Mutating a nanobody against a DUF3219 protein

The starting design is a nanobody that sits across the strands and a helix of a DUF3219 domain-containing protein from Bacillaceae.

Target: MKQNLFINDFKIEAEQIMHQFVEKDGRKVNKLTIDFIVSHEDYHDVTTLLYKNNFDVKVPDSNLSFQAKISNYATSITNLYEENSKGTFHLELQEM

Starting nanobody: EVQLVESGGGLVQAGGSLRLSCAASGRTISTLSMGWFRQAPGKERTFVARIGAIRGSTYYADSVKGRFTISRDNAKNTVYLQMNSLKPEDTAIYYCAATGSITGSGEPDYWGQGTQVTVSS

Computed backbone of the complex, before any changes:
């Protein structure tokens, strides 16, 4: 089931969102693992957004809202010059 | 929510120019990918032009490349479509459209009411 999340007011249509709690400095914080698809036209906007150091993250369907940083990400976009090419982003966000 | 209001349509001779405006309210266009679509009589709505939210990269349908230019003015919260060298085939209702999404299908979340452009021979 696809879900929407918002990163700095930009909507991400995710293929999968996994939410968990992790321990940081003696407190429980949110962690999201997100997979989403990006076209070659939108790829550079996505990477520009994700270059920031921290993010306002909202997942309305789960009633989540928190400030986060990227703890990990990976991409499989291999040919930015082909029309209709698409790739995946694997993004991990952890609450600050 | 976001509302989009087009203006600037009208009747023009082939070879002429028009500039369409799309005023947005409810949300700043710096967080939206904005675009123009058109629908000719009896046809499906088709893509014309798009400007990206973050980098402002522009994309055009092949049928309008070199003749149409999309631009935006963040201070006025307005997107423009400059249409030059107009042809009768450009006759259509022109719709402003927007999405906050930077991923997925590219289907717009918001639509304007449309403005008629008629190009006479």
């Amino acid at each position: 089931m696809k879900q929407n999340l918002f990163i700095n007011d930009f909507k991400i249509e995710a293929e999968q969102i996994m939410h968990q709690f992790v321990e940081k400095d003696g407190r429980k914080v949110n962690k999201l693992t997100i997979d989403f698809i990006v076209s070659h036209e939108d790829y550079h906007d996505v990477t520009t957004l994700l270059y920031k150091n921290n993010f306002d993250v909202k997942v309305p369907d789960s009633n989540l809202s928190f400030q986060a940083k990227i703890s990990n990400y990976a991409t499989s976009i291999t040919n930015l010059y082909e029309e209709n090419s698409k790739g995946t982003f694997h993004l991990e966000l952890q609450e600050m | 929510e976001v509302q989009l209001v087009e203006s600037g349509g009208g009747l023009v001779q082939a070879g002429g120019s028009l500039r369409l405006s799309c005023a947005a309210s409810g949300r700043t266009i710096s967080t939206l990918s904005m675009g123009w679509f058109r629908q000719a009589p009896g046809k499906e709505r088709t893509f014309v032009a798009r400007i990206g939210a973050i980098r402002g990269s522009t994309y055009y349908a092949d049928s309008v490349k070199g003749r149409f230019t999309i631009s935006r003015d963040n201070a006025k919260n307005t997107v423009y479509l400059q249409m030059n060298s107009l042809k009768p085939e450009d006759t259509a209702i022109y719709y402003c459209a927007a999405t906050g999404s930077i991923t997925g299908s590219g289907e717009p979340d918001y639509w304007g009411q449309g403005t008629q452009v008629t190009v006479s021979s």

Numbering runs sequentially along each chain, not by an antibody scheme. The binder's CDR3 follows the target strand from Phe10 to Glu13, CDR2 covers the helical stretch from Glu41 to Leu49, and CDR1 reaches Asp9 and Phe10. All structures and binding outcomes here are computer predictions, not measurements. Each round mutates the working design, the best so far, and is compared with it.

Could A53K+G104H boost the binder's predicted affinity for the target? Result: no, it likely reduces binding. Ala53 in CDR2 rests against target Phe10, while Gly104 in CDR3 grazes target Glu13. Larger side chains may crowd these spots, but the variant cannot be placed reliably, so its contacts are unknown.

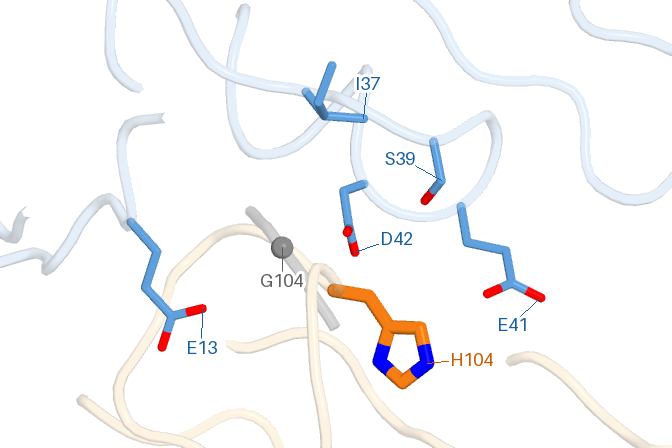
G104H near target Glu13, Ile37 and Asp42, with the old side chain gray, the new one orange and target residues blue. Here and below, any dashes link polar atoms that lie close in one sampled model; only those that persist from model to model count as bonds in the text.

What's the binding verdict on R50N+S101K? Result: unfavorable, with weaker binding predicted. Arg50 in CDR2 forms a salt bridge with target Asp42, which neutral asparagine cannot do. Ser101 in CDR3 lies against target Lys11, where another lysine could be repelled. No dependable structure emerges to check either idea.

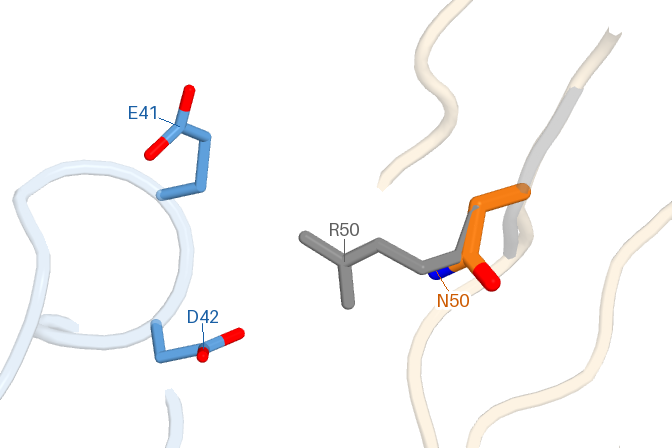
R50N laid onto the earlier design's pose, beside target Glu41 and Asp42.

Is binding preserved, improved, or reduced following R50N+Y59A? Result: predicted to be reduced. Besides removing Arg50's charge, this strips the ring from Tyr59 in CDR2, which leans on target Glu41 and hydrogen-bonds to its backbone. The variant's position is uncertain, but it plausibly loses its hold on this acidic patch.

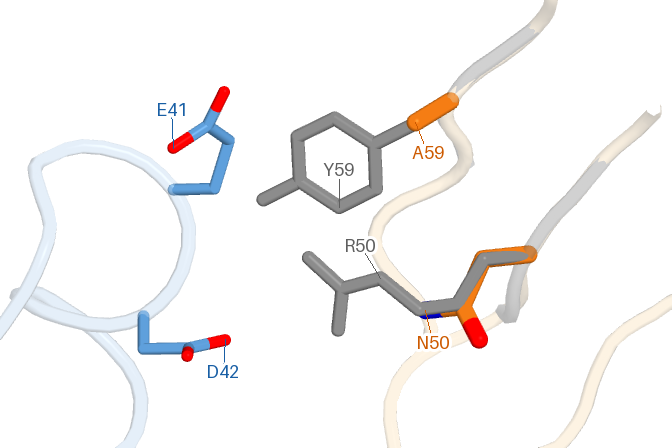
R50N+Y59A laid onto the earlier design's pose, near target Glu41 and Asp42.

Is the R50N+I102T variant likely to gain or lose affinity? Result: likely to lose it. Ile102 in CDR3 nestles among target Phe10, Ile12, Val46 and Leu49, and pairs its backbone with target Lys11. Smaller, polar threonine should suit that oily pocket less, though the fit is unresolved and Arg50 goes too.

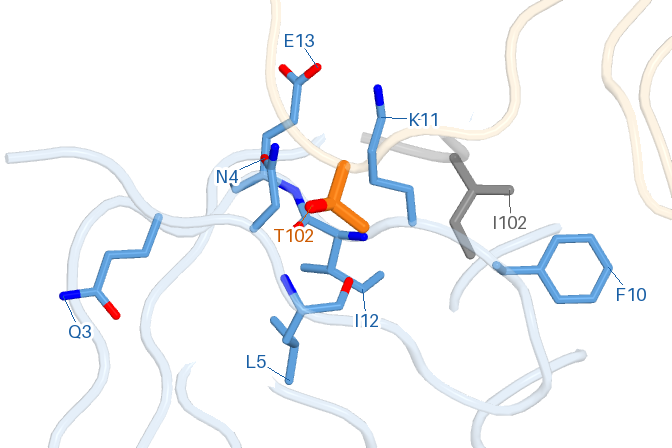
I102T laid onto the earlier design's pose, near target Phe10, Lys11 and Ile12.

Is T31W+S101E predicted to bind more weakly than the working design, or more strongly? Result: more weakly, most likely. Thr31 in CDR1 touches target Phe10, where tryptophan may be too bulky. Glutamate at 101 might attract target Lys11 or repel target Glu13. Without a trustworthy structure, the cause stays open.

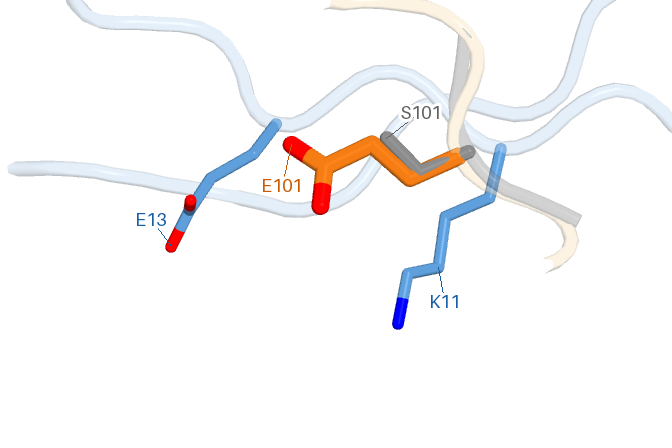
S101E beside target Lys11 and Glu13.

Is the interaction likely to be reinforced by R27H+R50M? Result: no, likely undermined. Arg27 in CDR1 hydrogen-bonds to the backbone of target Asp9, and histidine has less reach. Methionine at 50 is long but cannot form the salt bridge with target Asp42. The model finds no convincing placement.

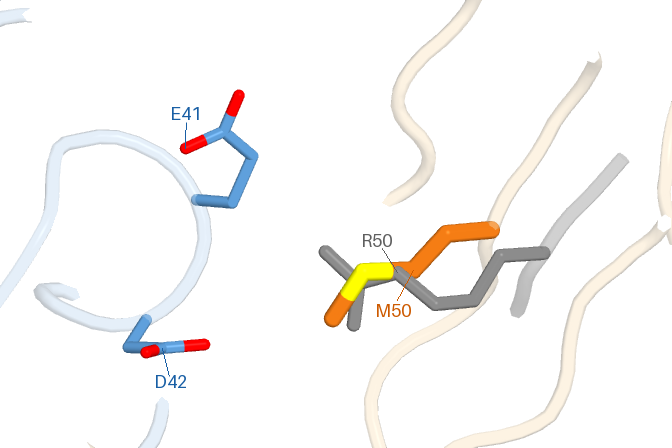
R50M beside target Glu41 and Asp42.

Could I54Y+I102L strengthen predicted binding? Result: no, it likely weakens it. Ile54 in CDR2 fits against target Phe10, Asp45, Thr48 and Leu49, sharing part of Ile102's pocket. Both replacements remain largely hydrophobic, which suggests shape matters here, although the variant's arrangement is uncertain.

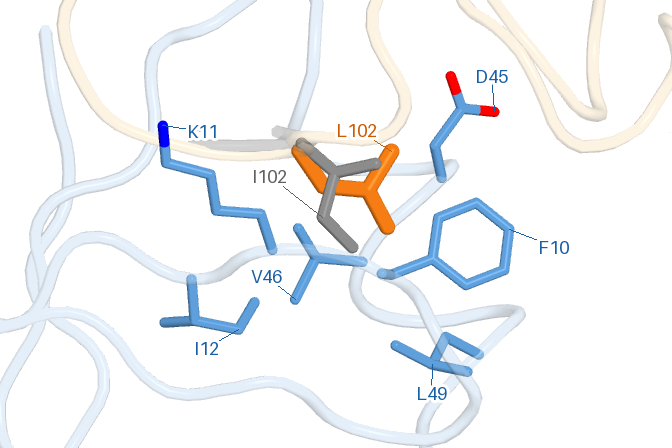
I102L among target Phe10, Ile12, Val46 and Leu49.

What's the verdict on Y59W+T103R? Result: unfavorable, with weaker binding expected. Tryptophan lacks the hydroxyl that Tyr59 can offer target Glu41. Thr103 in CDR3 sits against target Ile12 and Phe36 and bonds to the Glu13 backbone, perhaps an awkward niche for long, charged arginine. No reliable complex is predicted.

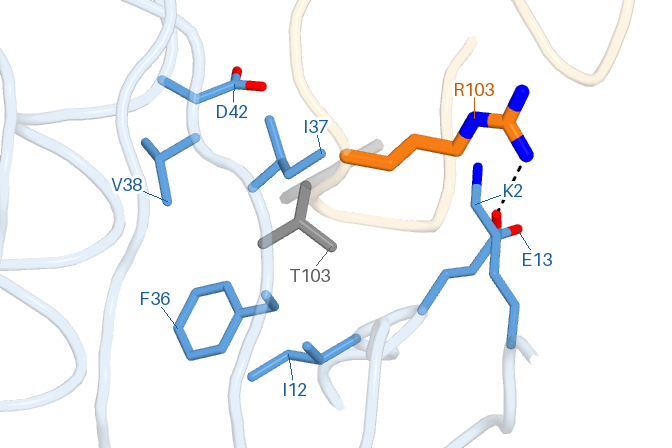
T103R near target Ile12, Glu13 and Phe36.

Is binding preserved, improved, or reduced following S30D+G100L? Result: predicted to be improved. Position 30 in CDR1 only brushes target Phe10, before and after. Leu100 in CDR3 keeps glycine's backbone hydrogen bond with target Lys11. Elsewhere, Gly104's backbone gains a bond to target Asp42, while Thr31 leaves target Phe10. Leucine may steady the loop, but the contacts do not clearly explain the gain. Both mutations enter the working design.

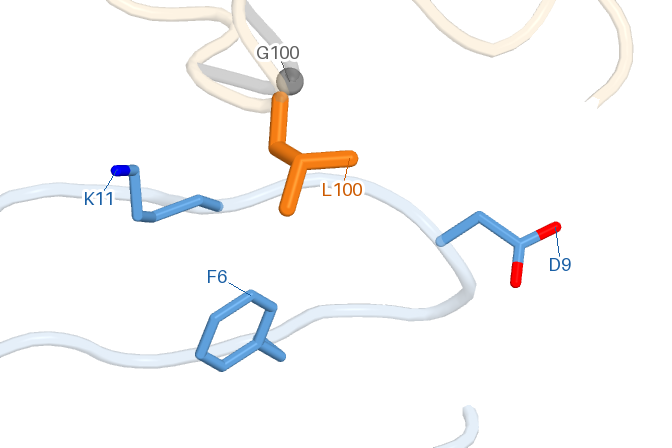
G100L near target Phe6, Asp9 and Lys11.

Is G52L+L100E likely to gain or lose affinity? Result: likely to gain it. In CDR2, Leu52 presses against target Asp45, which glycine scarcely reached. Glu100 trades the backbone bond for side-chain contact and a salt bridge with target Lys11. Arg50 adds a bridge to target Glu41, Ser101 bonds to the target's Glu13 backbone, and Thr31 regains target Phe10, while Arg27, Ala53 and Ile102 each give up some contact. Better filling and charge pairing may both contribute, and both mutations carry forward.

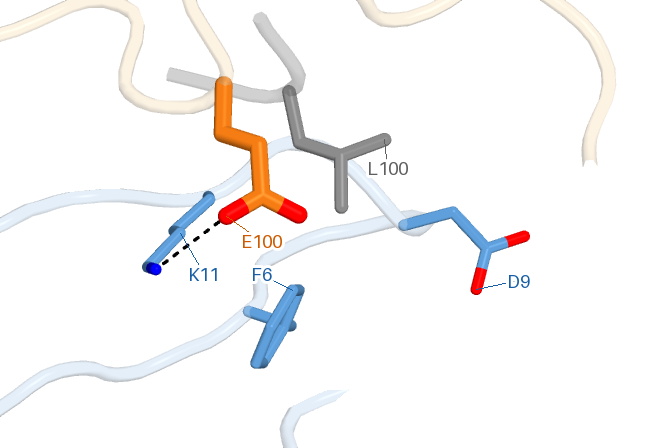
L100E near target Phe6, Asp9 and Lys11.

Would D30S+G104S be expected to bind more weakly or more strongly? Result: more strongly, most likely. The restored Ser30 still just skims target Phe10. Gly104 had come to pair with the backbone of target Ile37; Ser104's backbone instead bonds to target Asp42. Ser105 also bonds to that aspartate, and Thr103 pairs with the backbone of target Ser39. Arg50 releases target Asp42, and Ser101 and Thr103 lose their bonds to target Glu13. The rearranged loop plausibly explains the gain, and this variant becomes the working design.

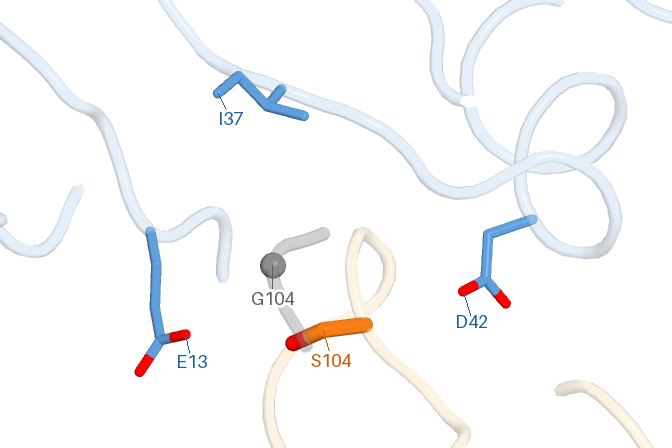
G104S near target Glu13, Ile37 and Asp42.

Is the interaction likely to be reinforced by R50L+I102T? Result: no, likely severely undermined. Leucine cannot keep Arg50's salt bridge, now with target Glu41, and threonine brings a hydroxyl to the nonpolar target residues Phe10, Ile12 and Val46. Either could matter, and the model cannot settle on a fit.

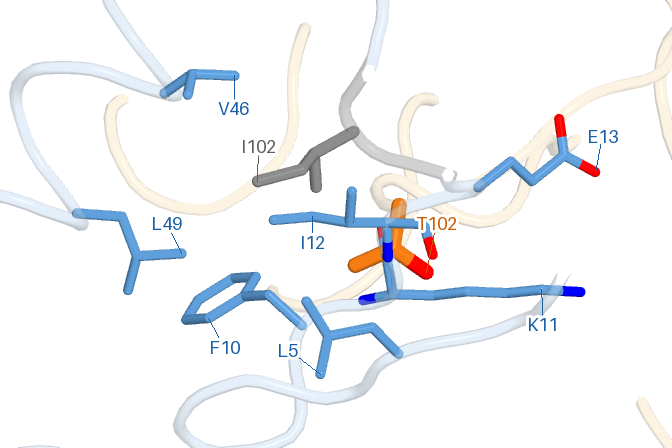
I102T laid onto the earlier design's pose, among target Phe10, Ile12 and Val46.

Could Y59R+I102L boost modelled affinity? Result: no, it likely reduces it. Arg59 swaps tyrosine's hydrogen bond for a salt bridge with target Glu41. Leu102 keeps target Phe10, Lys11 and Val46 but loses Ile12. Thr103 shifts its bond from target Ser39 to Glu13, and Ser104 lets go of target Asp42. The new bridge, and Ile54's added contact with target Leu49, apparently do not compensate.

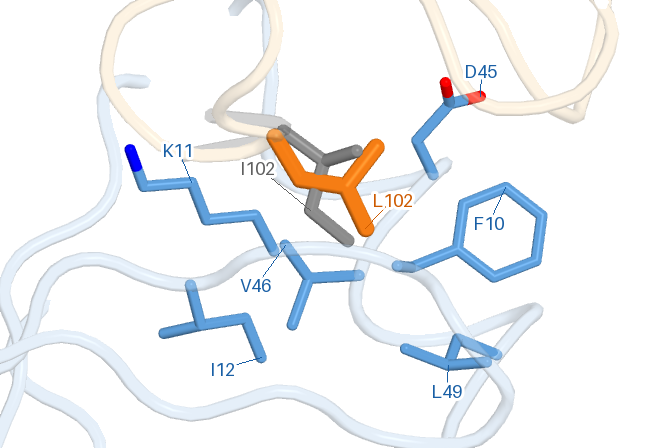
I102L among target Phe10, Ile12 and Val46.

What's the verdict on I102T+S104T? Result: unfavorable, with much weaker binding predicted. Threonine again replaces the isoleucine in the hydrophobic pocket, while a branched side chain at 104 might disturb the backbone bond to target Asp42. With no credible placement, both explanations remain inferences.

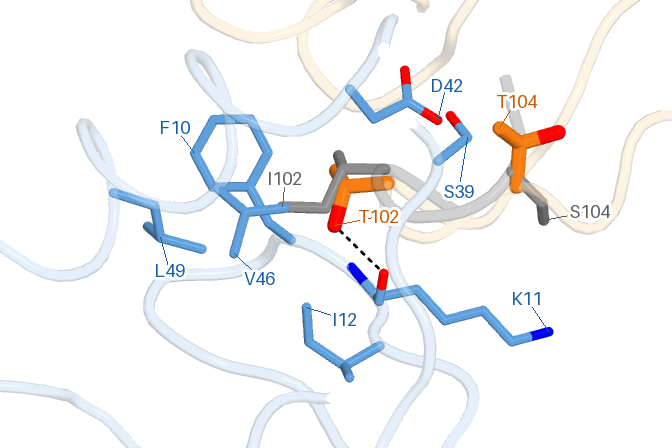
I102T+S104T near target Phe10, Ile12, Ser39 and Asp42.

Is binding preserved, improved, or reduced following I102G+T103Y? Result: predicted to be sharply reduced. Glycine leaves no side chain to fill Ile102's pocket, and tyrosine may overfill Thr103's niche against target Ile12, Phe36 and Val38. Where this variant would sit is unclear.

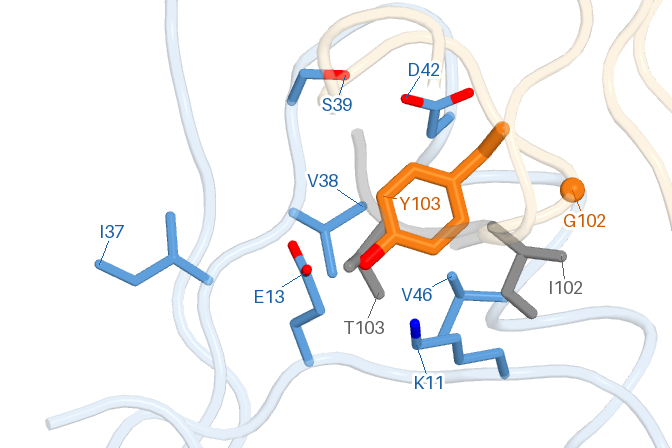
I102G+T103Y laid onto the earlier design's pose, near target Val38, Ser39 and Val46.

Is I54E+T103Y likely to gain or lose affinity? Result: likely to lose a great deal. Ile54 lies against target Phe10, Asp45 and Thr48, so glutamate would put a negative charge beside an aromatic ring and another acid. Tyrosine again adds bulk at 103. No firm structure shows which matters more.

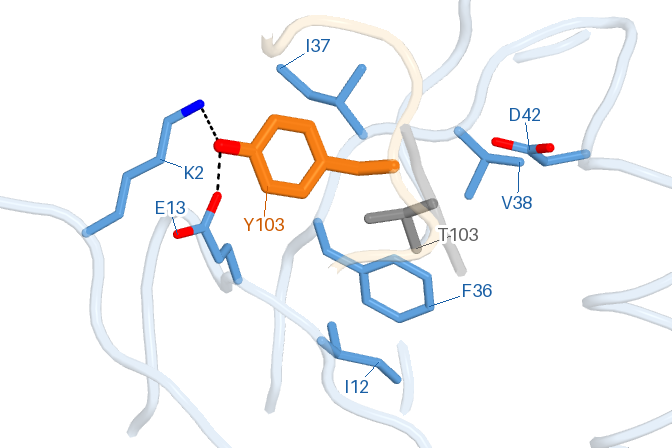
T103Y near target Ile12, Phe36 and Val38.

Is R55L+S104H predicted to bind more weakly or more strongly? Result: probably neither; the two designs are roughly equal. In CDR2, Leu55 keeps arginine's contacts with target His44, Asp45 and Thr48, including the backbone bond to Asp45, but loses the hydrogen bond to Thr48. His104 gives up the bond to target Asp42 and only grazes its surroundings. Both lost bonds seem dispensable in this combination, and the working design stays unchanged.

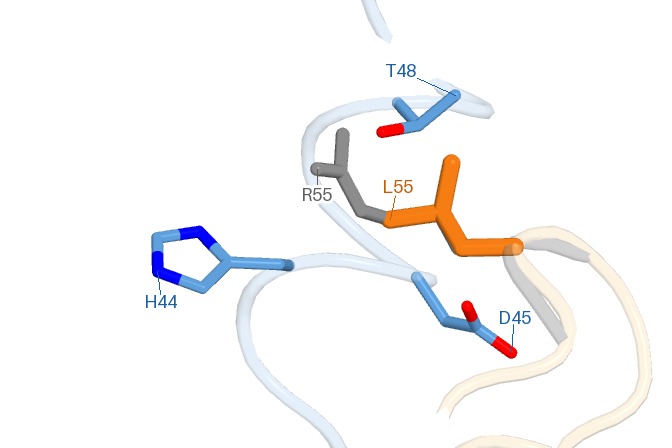
R55L beside target His44, Asp45 and Thr48.

Is the interaction likely to be reinforced by I102P+S104Y? Result: no, likely badly undermined. Pro102 still touches target Ile12 and Val46 but loses Phe10 and the backbone bond with Lys11; proline has no amide hydrogen to donate. Tyr104 merely skims target Ser39. Backbone bonds from Thr103 to target Ser39, and from positions 104 and 105 to target Asp42, disappear. New contacts from Arg50, Ile54 and Ser101 seem unable to offset the loosened loop.

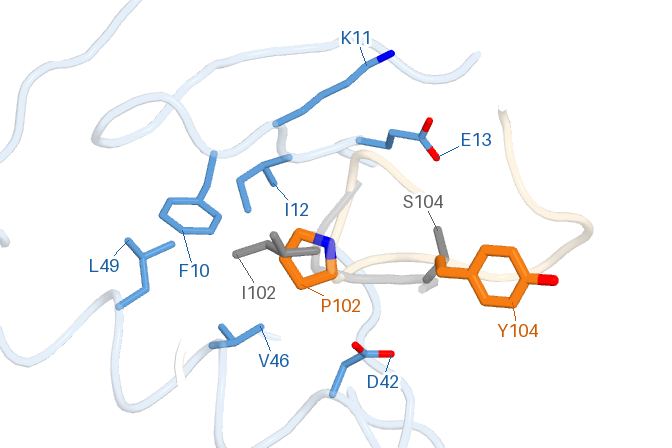
I102P+S104Y near target Phe10, Lys11, Ile12 and Asp42.

The best design overall comes from round 11 and differs from the start by G52L+G100E+G104S. It is predicted to bind far better, with a confidently modelled interface.

Final nanobody: EVQLVESGGGLVQAGGSLRLSCAASGRTISTLSMGWFRQAPGKERTFVARILAIRGSTYYADSVKGRFTISRDNAKNTVYLQMNSLKPEDTAIYYCAATESITSSGEPDYWGQGTQVTVSS

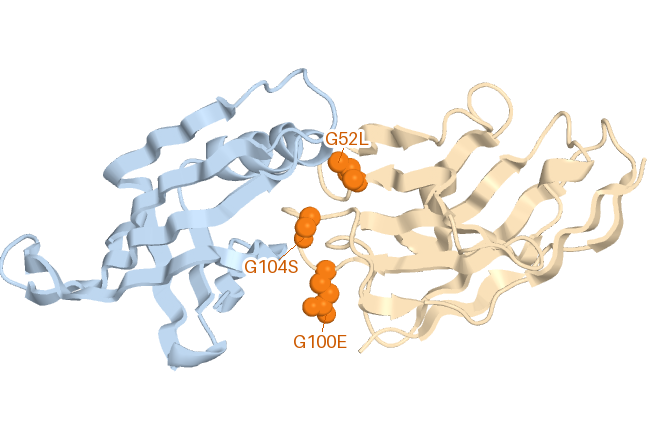
The final complex, with the target pale blue, the binder pale orange and side chains that differ from the start as orange spheres.

Because mutations come in pairs, the lessons for single positions are inferences. The predictions favor a hydrophobic core, with binder Ile102 against target Phe10, Ile12 and Val46, Ile54 against target Phe10 and the helix, and compact Thr103 against target Ile12, Phe36 and Val38.

Around that core, they favor binder Glu100 facing target Lys11, Arg50 and Tyr59 at target Glu41, Leu52 against target Asp45, and serines at 104 and 105 holding target Asp42. Position 55 appears to accept arginine or leucine, and position 104 can take histidine alongside that leucine.

The predictions argue against removing the positive charge at binder position 50, putting acid or an aromatic ring at 54, or adding bulk at 103. They most consistently disfavor replacing Ile102: every variant that does so, even with leucine, is predicted to bind more weakly.